Student: Here are the two sequences.

The target, an antibiotic biosynthesis monooxygenase family protein from Pseudovibrio: MTKQALEVVEFKLKEGANRDAFMAAAHKTEAFVRGLDGFVNRTLSCSADNTWLDVVEWRDMAAAKEAGKKFMASEHVVEFCSFIDMDSTRMQHLSTHMKM

The starting design, a 69-residue minibinder: MPPTEEEIDEQLRFNQDLLKMLLREAERLRAEGGKKSKERLRKIYALQEKAFDAMQELMDAKQALQEQQ

This is the structural model for those sequences.
Amino acid sequence: MTKQALEVVEFKLKEGANRDAFMAAAHKTEAFVRGLDGFVNRTLSCSADNTWLDVVEWRDMAAAKEAGKKFMASEHVVEFCSFIDMDSTRMQHLSTHMKM
Amino acid sequence: MPPTEEEIDEQLRFNQDLLKMLLREAERLRAEGGKKSKERLRKIYALQEKAFDAMQELMDAKQALQEQQ
């Protein structure tokens, strides 16, 4: 059975970034990301210490990697990433072993 | 012949820095607008894709090296 993949990106926003403006930019990516092959779901969360976690489920690892390349090649990457402190960004691809 | 973890980390840092530079240039070009900026943006997006693909391959290689330990 092919295991689903999680793409987990942790980041902080740039100093002085407007949170509402960032969320508006994130919402603009919804249709694009939902339309990428292999998309399952996405959860964008923020901790009390202002650390963001963007978790996207993909059908499998190949779909996750292809989707990341397509996002990077799209016009949506510029506005979304303009809010992010890129030095703070950490990304992982994880294989799902259990889901309830 | 296989790369060391240090060599992989150096290549990861190079591609991360390149991606940051490309995103800053893309931001500038979007703010300028116009036909020439759109053409340059397409080239920037292609380079972003290549840098990201290289980073994915390097992360896979690093994980494989760590699993040998």
């Amino acid at each position: 059975m092919t295991k689903q993949a999680l793409e987990v990106v942790e980041f902080k926003l740039k100093e002085g970034a407007n949170r509402d403006a960032f969320m508006a930019a994130a919402h603009k990516t919804e249709a694009f990301v939902r339309g990428l092959d292999g998309f399952v779901n996405r959860t964008l969360s923020c901790s009390a210490d202002n650390t963001w976690l963007d978790v996207v489920e993909w059908r499998d690892m190949a779909a996750a990697k292809e989707a990341g390349k397509k996002f990077m090649a799209s016009e949506h990457v510029v506005e979304f990433c303009s809010f992010i402190d890129m030095d703070s960004t950490r990304m992982q691809h994880l294989s799902t072993h259990m889901k309830m | 012949m296989p790369p060391t973890e240090e060599e992989i980390d150096e290549q990861l840092r190079f591609n991360q820095d390149l991606l940051k530079m490309l995103l800053r240039e893309a931001e500038r070009l979007r703010a300028e607008g116009g036909k020439k900026s759109k053409e340059r943006l397409r080239k920037i997006y292609a380079l972003q894709e290549k840098a990201f693909d290289a980073m994915q391959e390097l992360m896979d290689a690093k994980q494989a090296l760590q699993e040998q330990q």

Where do they meet?

Tutor: Two binder helices lie against a mostly helical target surface. The first, carrying Leu19 and Leu23, covers the target's Met72, Val77, Cys81 and Met86. The second, carrying Tyr45 and Phe52, runs from the target's Val78 past Met72 to Lys65 and a strand bearing Met91. All structures and outcomes here are model predictions, untested by experiment.

Student: The first step puts lysine in place of the binder's Glu27, glutamate in place of Arg30 and Gln56, and alanine in place of Glu49. Is the effect on affinity positive, negative or null?

Tutor: Strongly negative, as predicted against the parent, our best design so far. No reliable pose emerges. All four touch the target in the parent, Gln56 hydrogen-bonding to its Lys65 backbone, so none can be singled out.

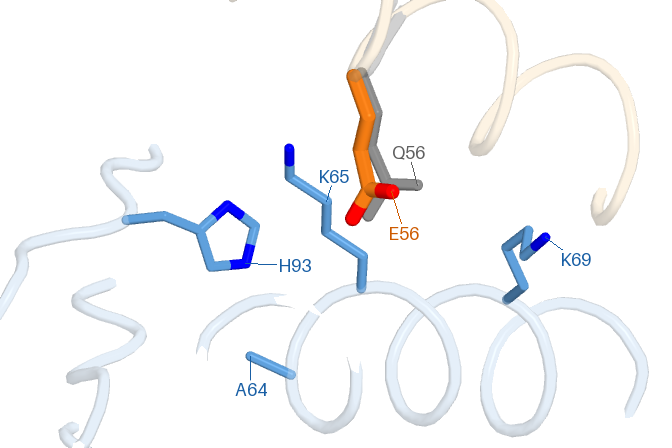
Glutamate in place of Gln56, overlaid on the parent's pose near Lys65 and Lys69, with old side chains gray, new ones orange and target residues blue. Dashes in these pictures mark polar contacts in a single prediction; only those that persist from model to model count as bonds in the text.

Student: Does the binder stick better with methionine in place of Glu27 and Tyr45, glutamine in place of Phe52, and tryptophan in place of Gln56?

Tutor: No, predicted binding worsens. Trp56 reaches the target's Met61 and His93, but Met45 keeps only Ala73, and Gln52 trades packing around Met72 for a hydrogen bond to the Gly68 backbone. The pose shifts, and the lost packing may outweigh the gains.

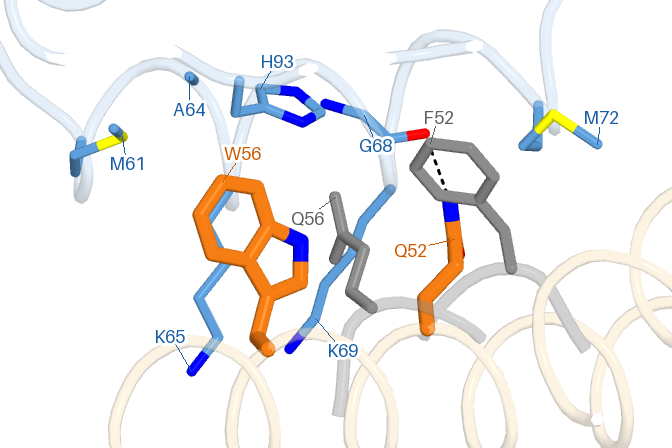
Tryptophan in place of Gln56 and glutamine in place of Phe52, near target Met61, Gly68, Met72 and His93.

Student: Glutamine in place of Tyr45 alone: stronger or weaker?

Tutor: Much weaker, the model says, with no dependable pose. The tyrosine rests on the target's Ala73, Ser74, Glu75 and Val78, and a flexible, polar amide probably covers that patch poorly.

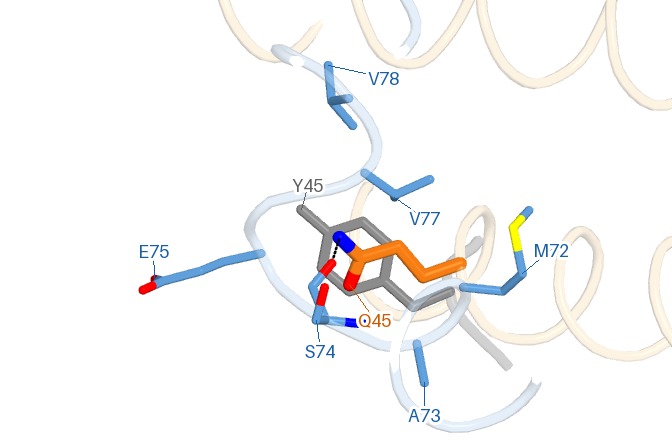
Glutamine in place of Tyr45, near target Ala73, Glu75 and Val78.

Student: Does valine in place of Tyr45 give the target a stronger partner?

Tutor: No, a far weaker one is predicted, again without a settled pose. Valine is hydrophobic but may be too short, and its branching near the backbone suits helices poorly.

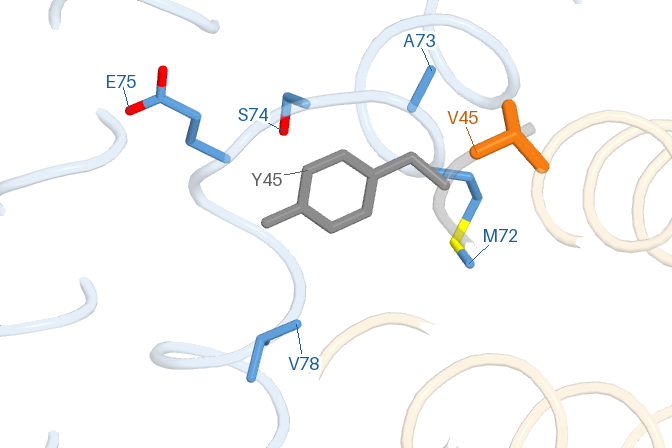
Valine in place of Tyr45, near target Ala73, Glu75 and Val78.

Student: Do glutamate in place of Phe52 and tyrosine in place of Asp53 push affinity up or down?

Tutor: Sharply down in the prediction, leaving the pose uncertain. The binder gives up both a ring against the target's Met72 and Met91 and a salt bridge to Lys69. Either loss could matter.

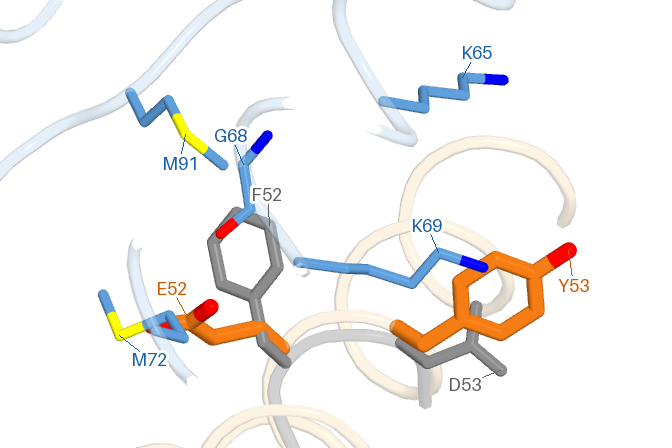
Glutamate in place of Phe52 and tyrosine in place of Asp53, overlaid on the parent's pose near target Lys69, Met72 and Met91.

Student: Does arginine in place of Gln56 compromise recognition?

Tutor: Yes, predicted recognition suffers badly, and no convincing complex forms. Gln56 lies against the target's Lys65, so a positive charge there is plausibly repelled.

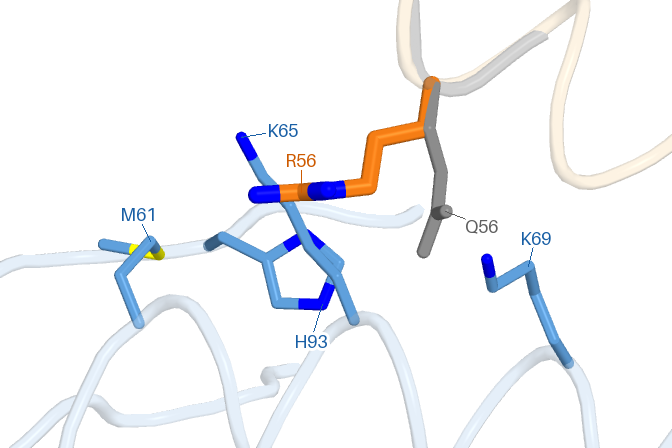
Arginine in place of Gln56, overlaid on the parent's pose near target Lys65 and Lys69.

Student: What is the effect of phenylalanine in place of Leu23 with tryptophan in place of Tyr45?

Tutor: Strongly negative, by prediction, with no trustworthy pose. Leu23 nestles against the target's Val77, Cys81 and Met86. Both replacements are bulkier, and either might crowd the interface.

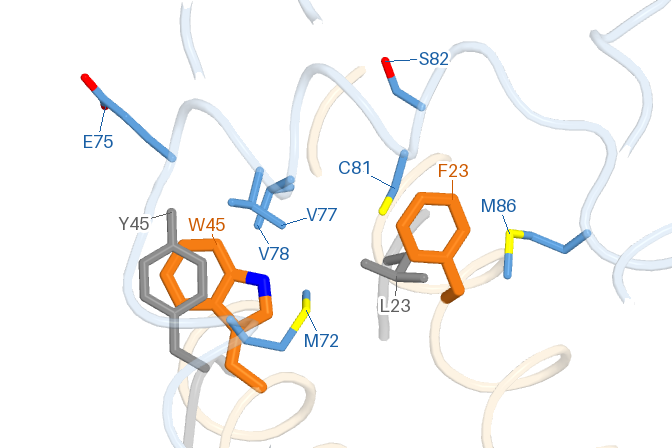
Phenylalanine in place of Leu23 and tryptophan in place of Tyr45, near target Val77, Val78, Cys81 and Met86.

Student: Does asparagine in place of Glu57 make the binder stick better?

Tutor: Yes, predicted binding improves greatly, and this becomes the parent. Neither residue touches the target steadily here, so the contacts don't explain it.

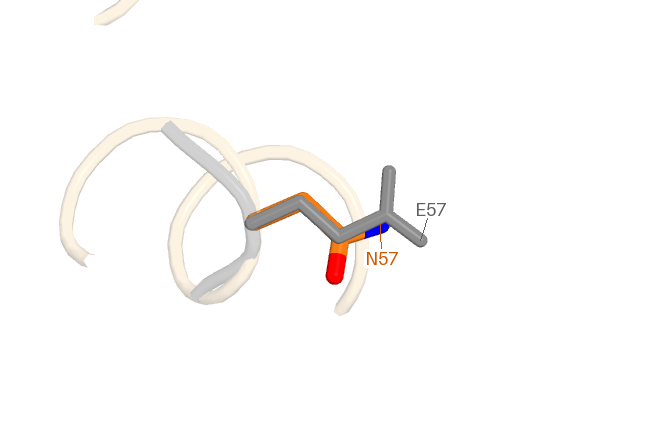
Asparagine in place of Glu57, with no target residue close enough to draw.

Student: Lysine in place of Gln16, on the first helix: stronger or weaker?

Tutor: Stronger, as modelled, and it is kept. Gln16 has no lasting contact, whereas lysine hydrogen-bonds to the target's backbone at Met86, Asp87 and Thr89, and to Thr89's side chain. Those bonds seem to outweigh the like charge of the target's nearby Arg90.

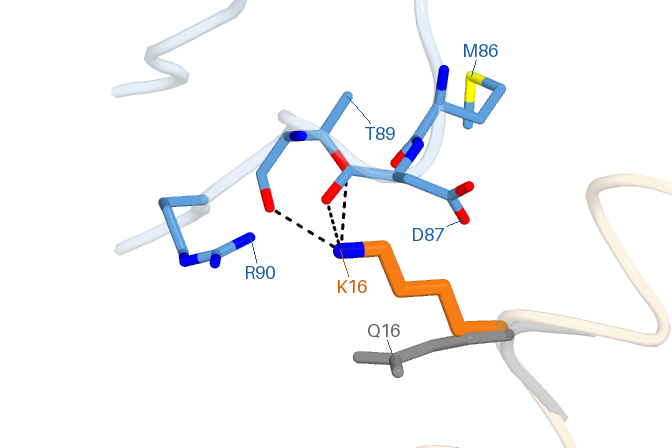
Lysine in place of Gln16, near target Met86, Asp87, Thr89 and Arg90.

Student: Does isoleucine in place of Leu23 make a stronger partner?

Tutor: No, a weaker one is expected. In this parent, leucine touches the target's Met72, Val77, Cys81 and Met86, while isoleucine keeps only Cys81. The two are the same size, so shape seems to matter.

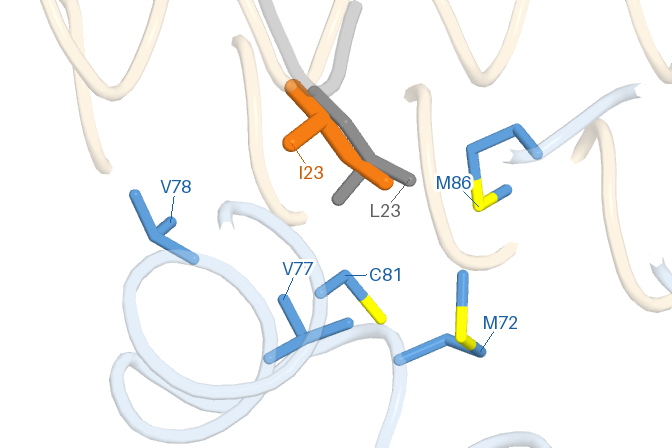
Isoleucine in place of Leu23, near target Met72, Val77, Cys81 and Met86.

Student: Do glutamate in place of Arg24 and glutamine in place of Arg30 move affinity up or down?

Tutor: Up, in the model, and both carry forward. Position 30 stays on the target's Val78 and exchanges a salt bridge with Glu79 for a hydrogen bond to the Glu75 backbone. Position 24 makes no steady contact, and some packing is lost elsewhere, so the source of the gain is unclear.

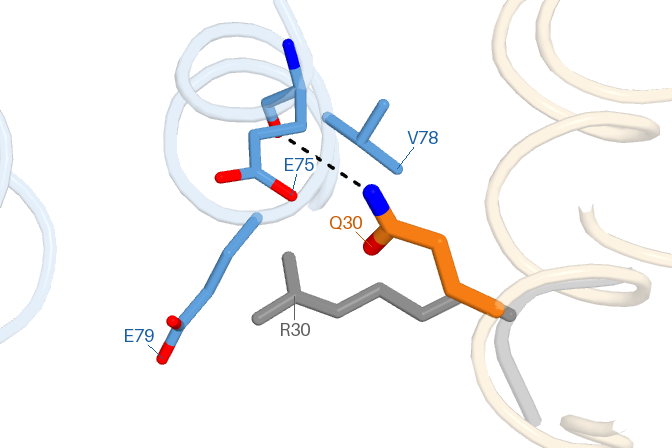
Glutamine in place of Arg30, near target Glu75, Val78 and Glu79.

Student: Does phenylalanine in place of Gln56 compromise recognition?

Tutor: No, predicted recognition is about unchanged, so the parent stays. The ring lies against the target's Lys65 and His93, while the hydrogen bond and the binder's Asp60 salt bridge to Lys65 disappear. Gains and losses may cancel.

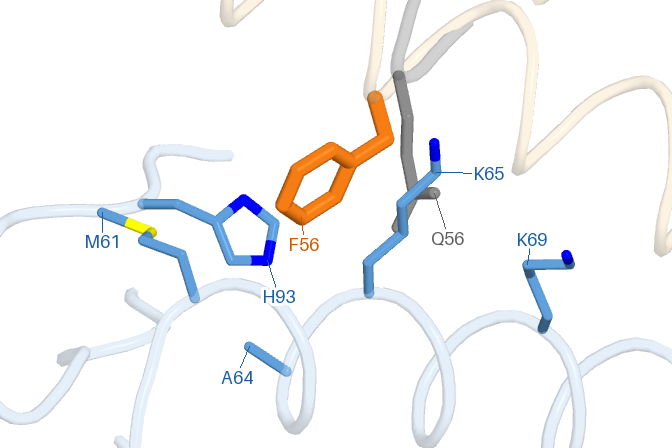
Phenylalanine in place of Gln56, near target Lys65 and His93.

Student: What effect comes from leucine in place of Tyr45, alanine in place of Glu49, phenylalanine in place of Gln56 and arginine in place of Met59?

Tutor: A positive predicted effect, and all four enter the parent. Leu45 holds the target's Ala73, Ser74 and Glu75, so a ring appears unnecessary there. Ala49 still touches Lys69, Phe56 meets His93, and Arg59 keeps the Met91 contact. The binder's Leu41 also reaches Glu75, though Lys16 and Gln30 lose hydrogen bonds. No single mutation can take the credit.

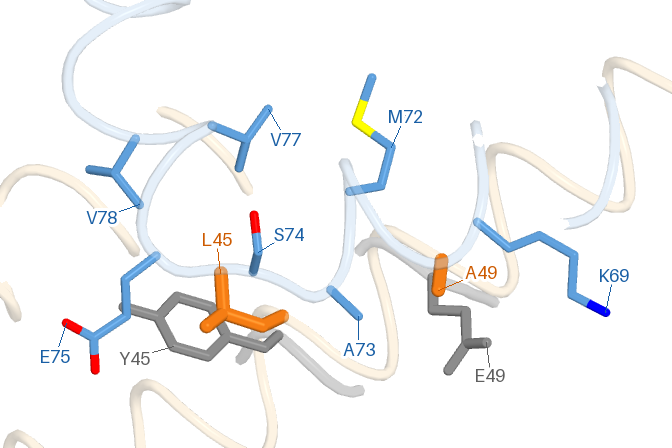
Leucine in place of Tyr45 and alanine in place of Glu49, near target Lys69, Ala73, Ser74 and Glu75.

Student: Does it stick better with valine in place of Ala26, isoleucine in place of Gln30, glutamine in place of Leu45 and histidine in place of Arg59?

Tutor: No, computed binding is much worse. Val26 and Ile30 still meet the target's Val78, but Gln45 retains only Ala73, and His59 hardly reaches Met91. Gln45 is a suspect, given its earlier result alone.

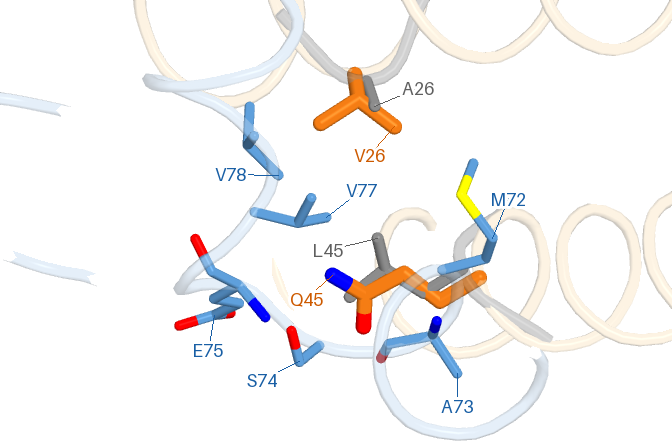
Glutamine in place of Leu45 and valine in place of Ala26, near target Ala73, Glu75 and Val78.

Student: Alanine in place of Glu27: stronger or weaker?

Tutor: Neither; the prediction is about equal, and Glu27 stays. Alanine gives up the target's Ser82 and only grazes Val78, suggesting that the Ser82 contact contributes little.

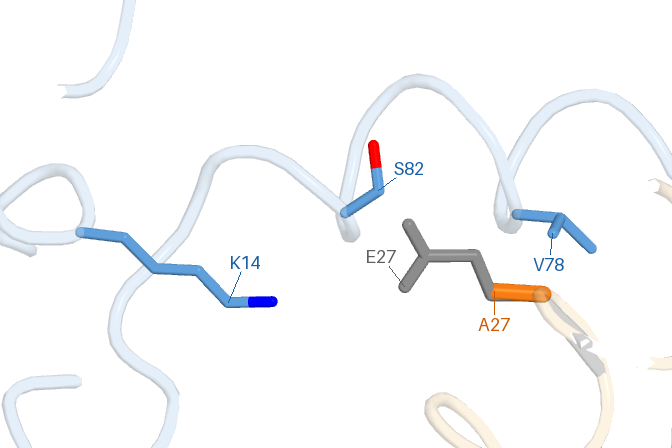
Alanine in place of Glu27, near target Val78 and Ser82.

Student: Does lysine in place of Arg59 make a stronger partner?

Tutor: No, an equivalent one in the model, so Arg59 remains. Lysine hydrogen-bonds to the target's Met91 backbone instead of packing there, while the binder's Lys16 lets go of Asp87. Either long, positive side chain seems acceptable.

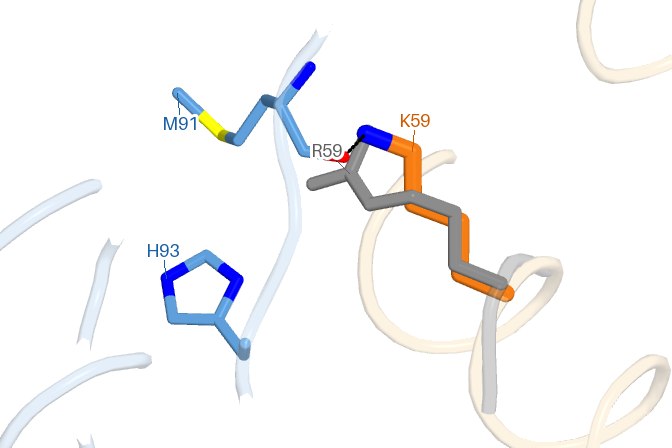
Lysine in place of Arg59, near target Met91 and His93.

Student: Do glutamine in place of Leu45 and leucine in place of Asp53 push affinity up or down?

Tutor: Far down, by prediction, with no reliable pose. Leucine cannot make Asp53's salt bridges to the target's Lys65 and Lys69, but Gln45 might account for the drop by itself.

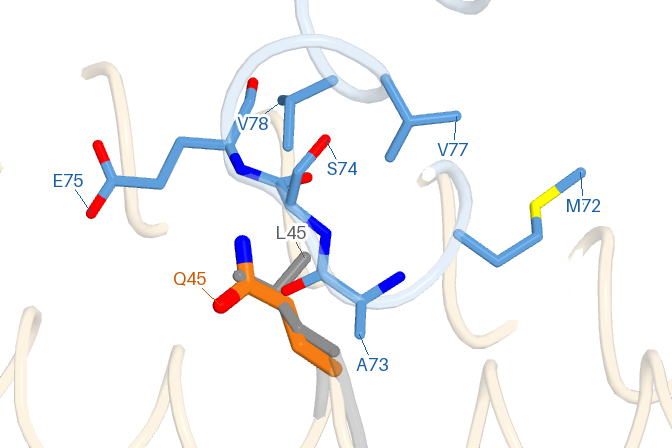
Glutamine in place of Leu45, overlaid on the parent's pose near target Ala73, Ser74 and Glu75.

Student: Which design is best overall?

Tutor: The one carrying Lys16, Glu24, Gln30, Leu45, Ala49, Phe56, Asn57 and Arg59. It is predicted to bind far better than the start, with a confidently modelled interface in which Asn57 now hydrogen-bonds to the target's Lys65.

Its sequence: MPPTEEEIDEQLRFNKDLLKMLLEEAERLQAEGGKKSKERLRKILALQAKAFDAMFNLRDAKQALQEQQ

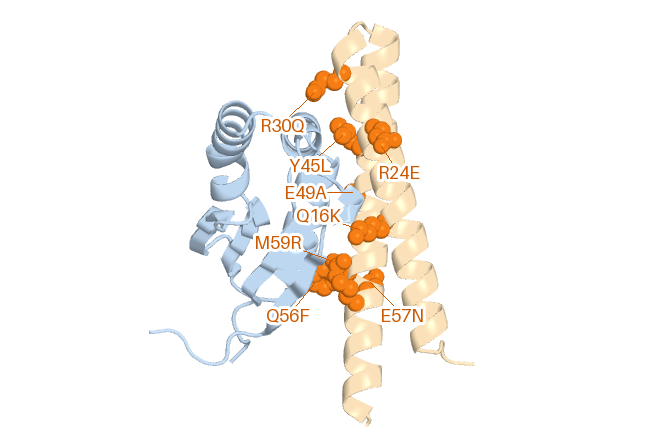
The whole final complex, with the target pale blue, the binder pale orange and side chains that differ from the start as orange spheres.

Student: So what does this target want from a binder?

Tutor: The predictions favor a hydrophobic center: binder Leu19 and Phe52 on the target's Met72, Leu23 against Val77, Cys81 and Met86, and leucine or tyrosine at 45 over Ala73 to Glu75. Around it they favor Lys16 and Lys20 by the target's Asp87, Gln48 bonding to the Met72 backbone, and Asp53 facing Lys65 and Lys69, though only Lys16 among these is tested alone. Asparagine is favored over glutamate at 57, position 56 accepts glutamine or phenylalanine, and 27 and 59 allow some latitude.

They disfavor isoleucine at 23, glutamine or valine at 45, and arginine at 56. Polar replacements for Phe52, losing Asp53, and larger rings at 23 or 45 also look risky, although that evidence comes only from combined mutations.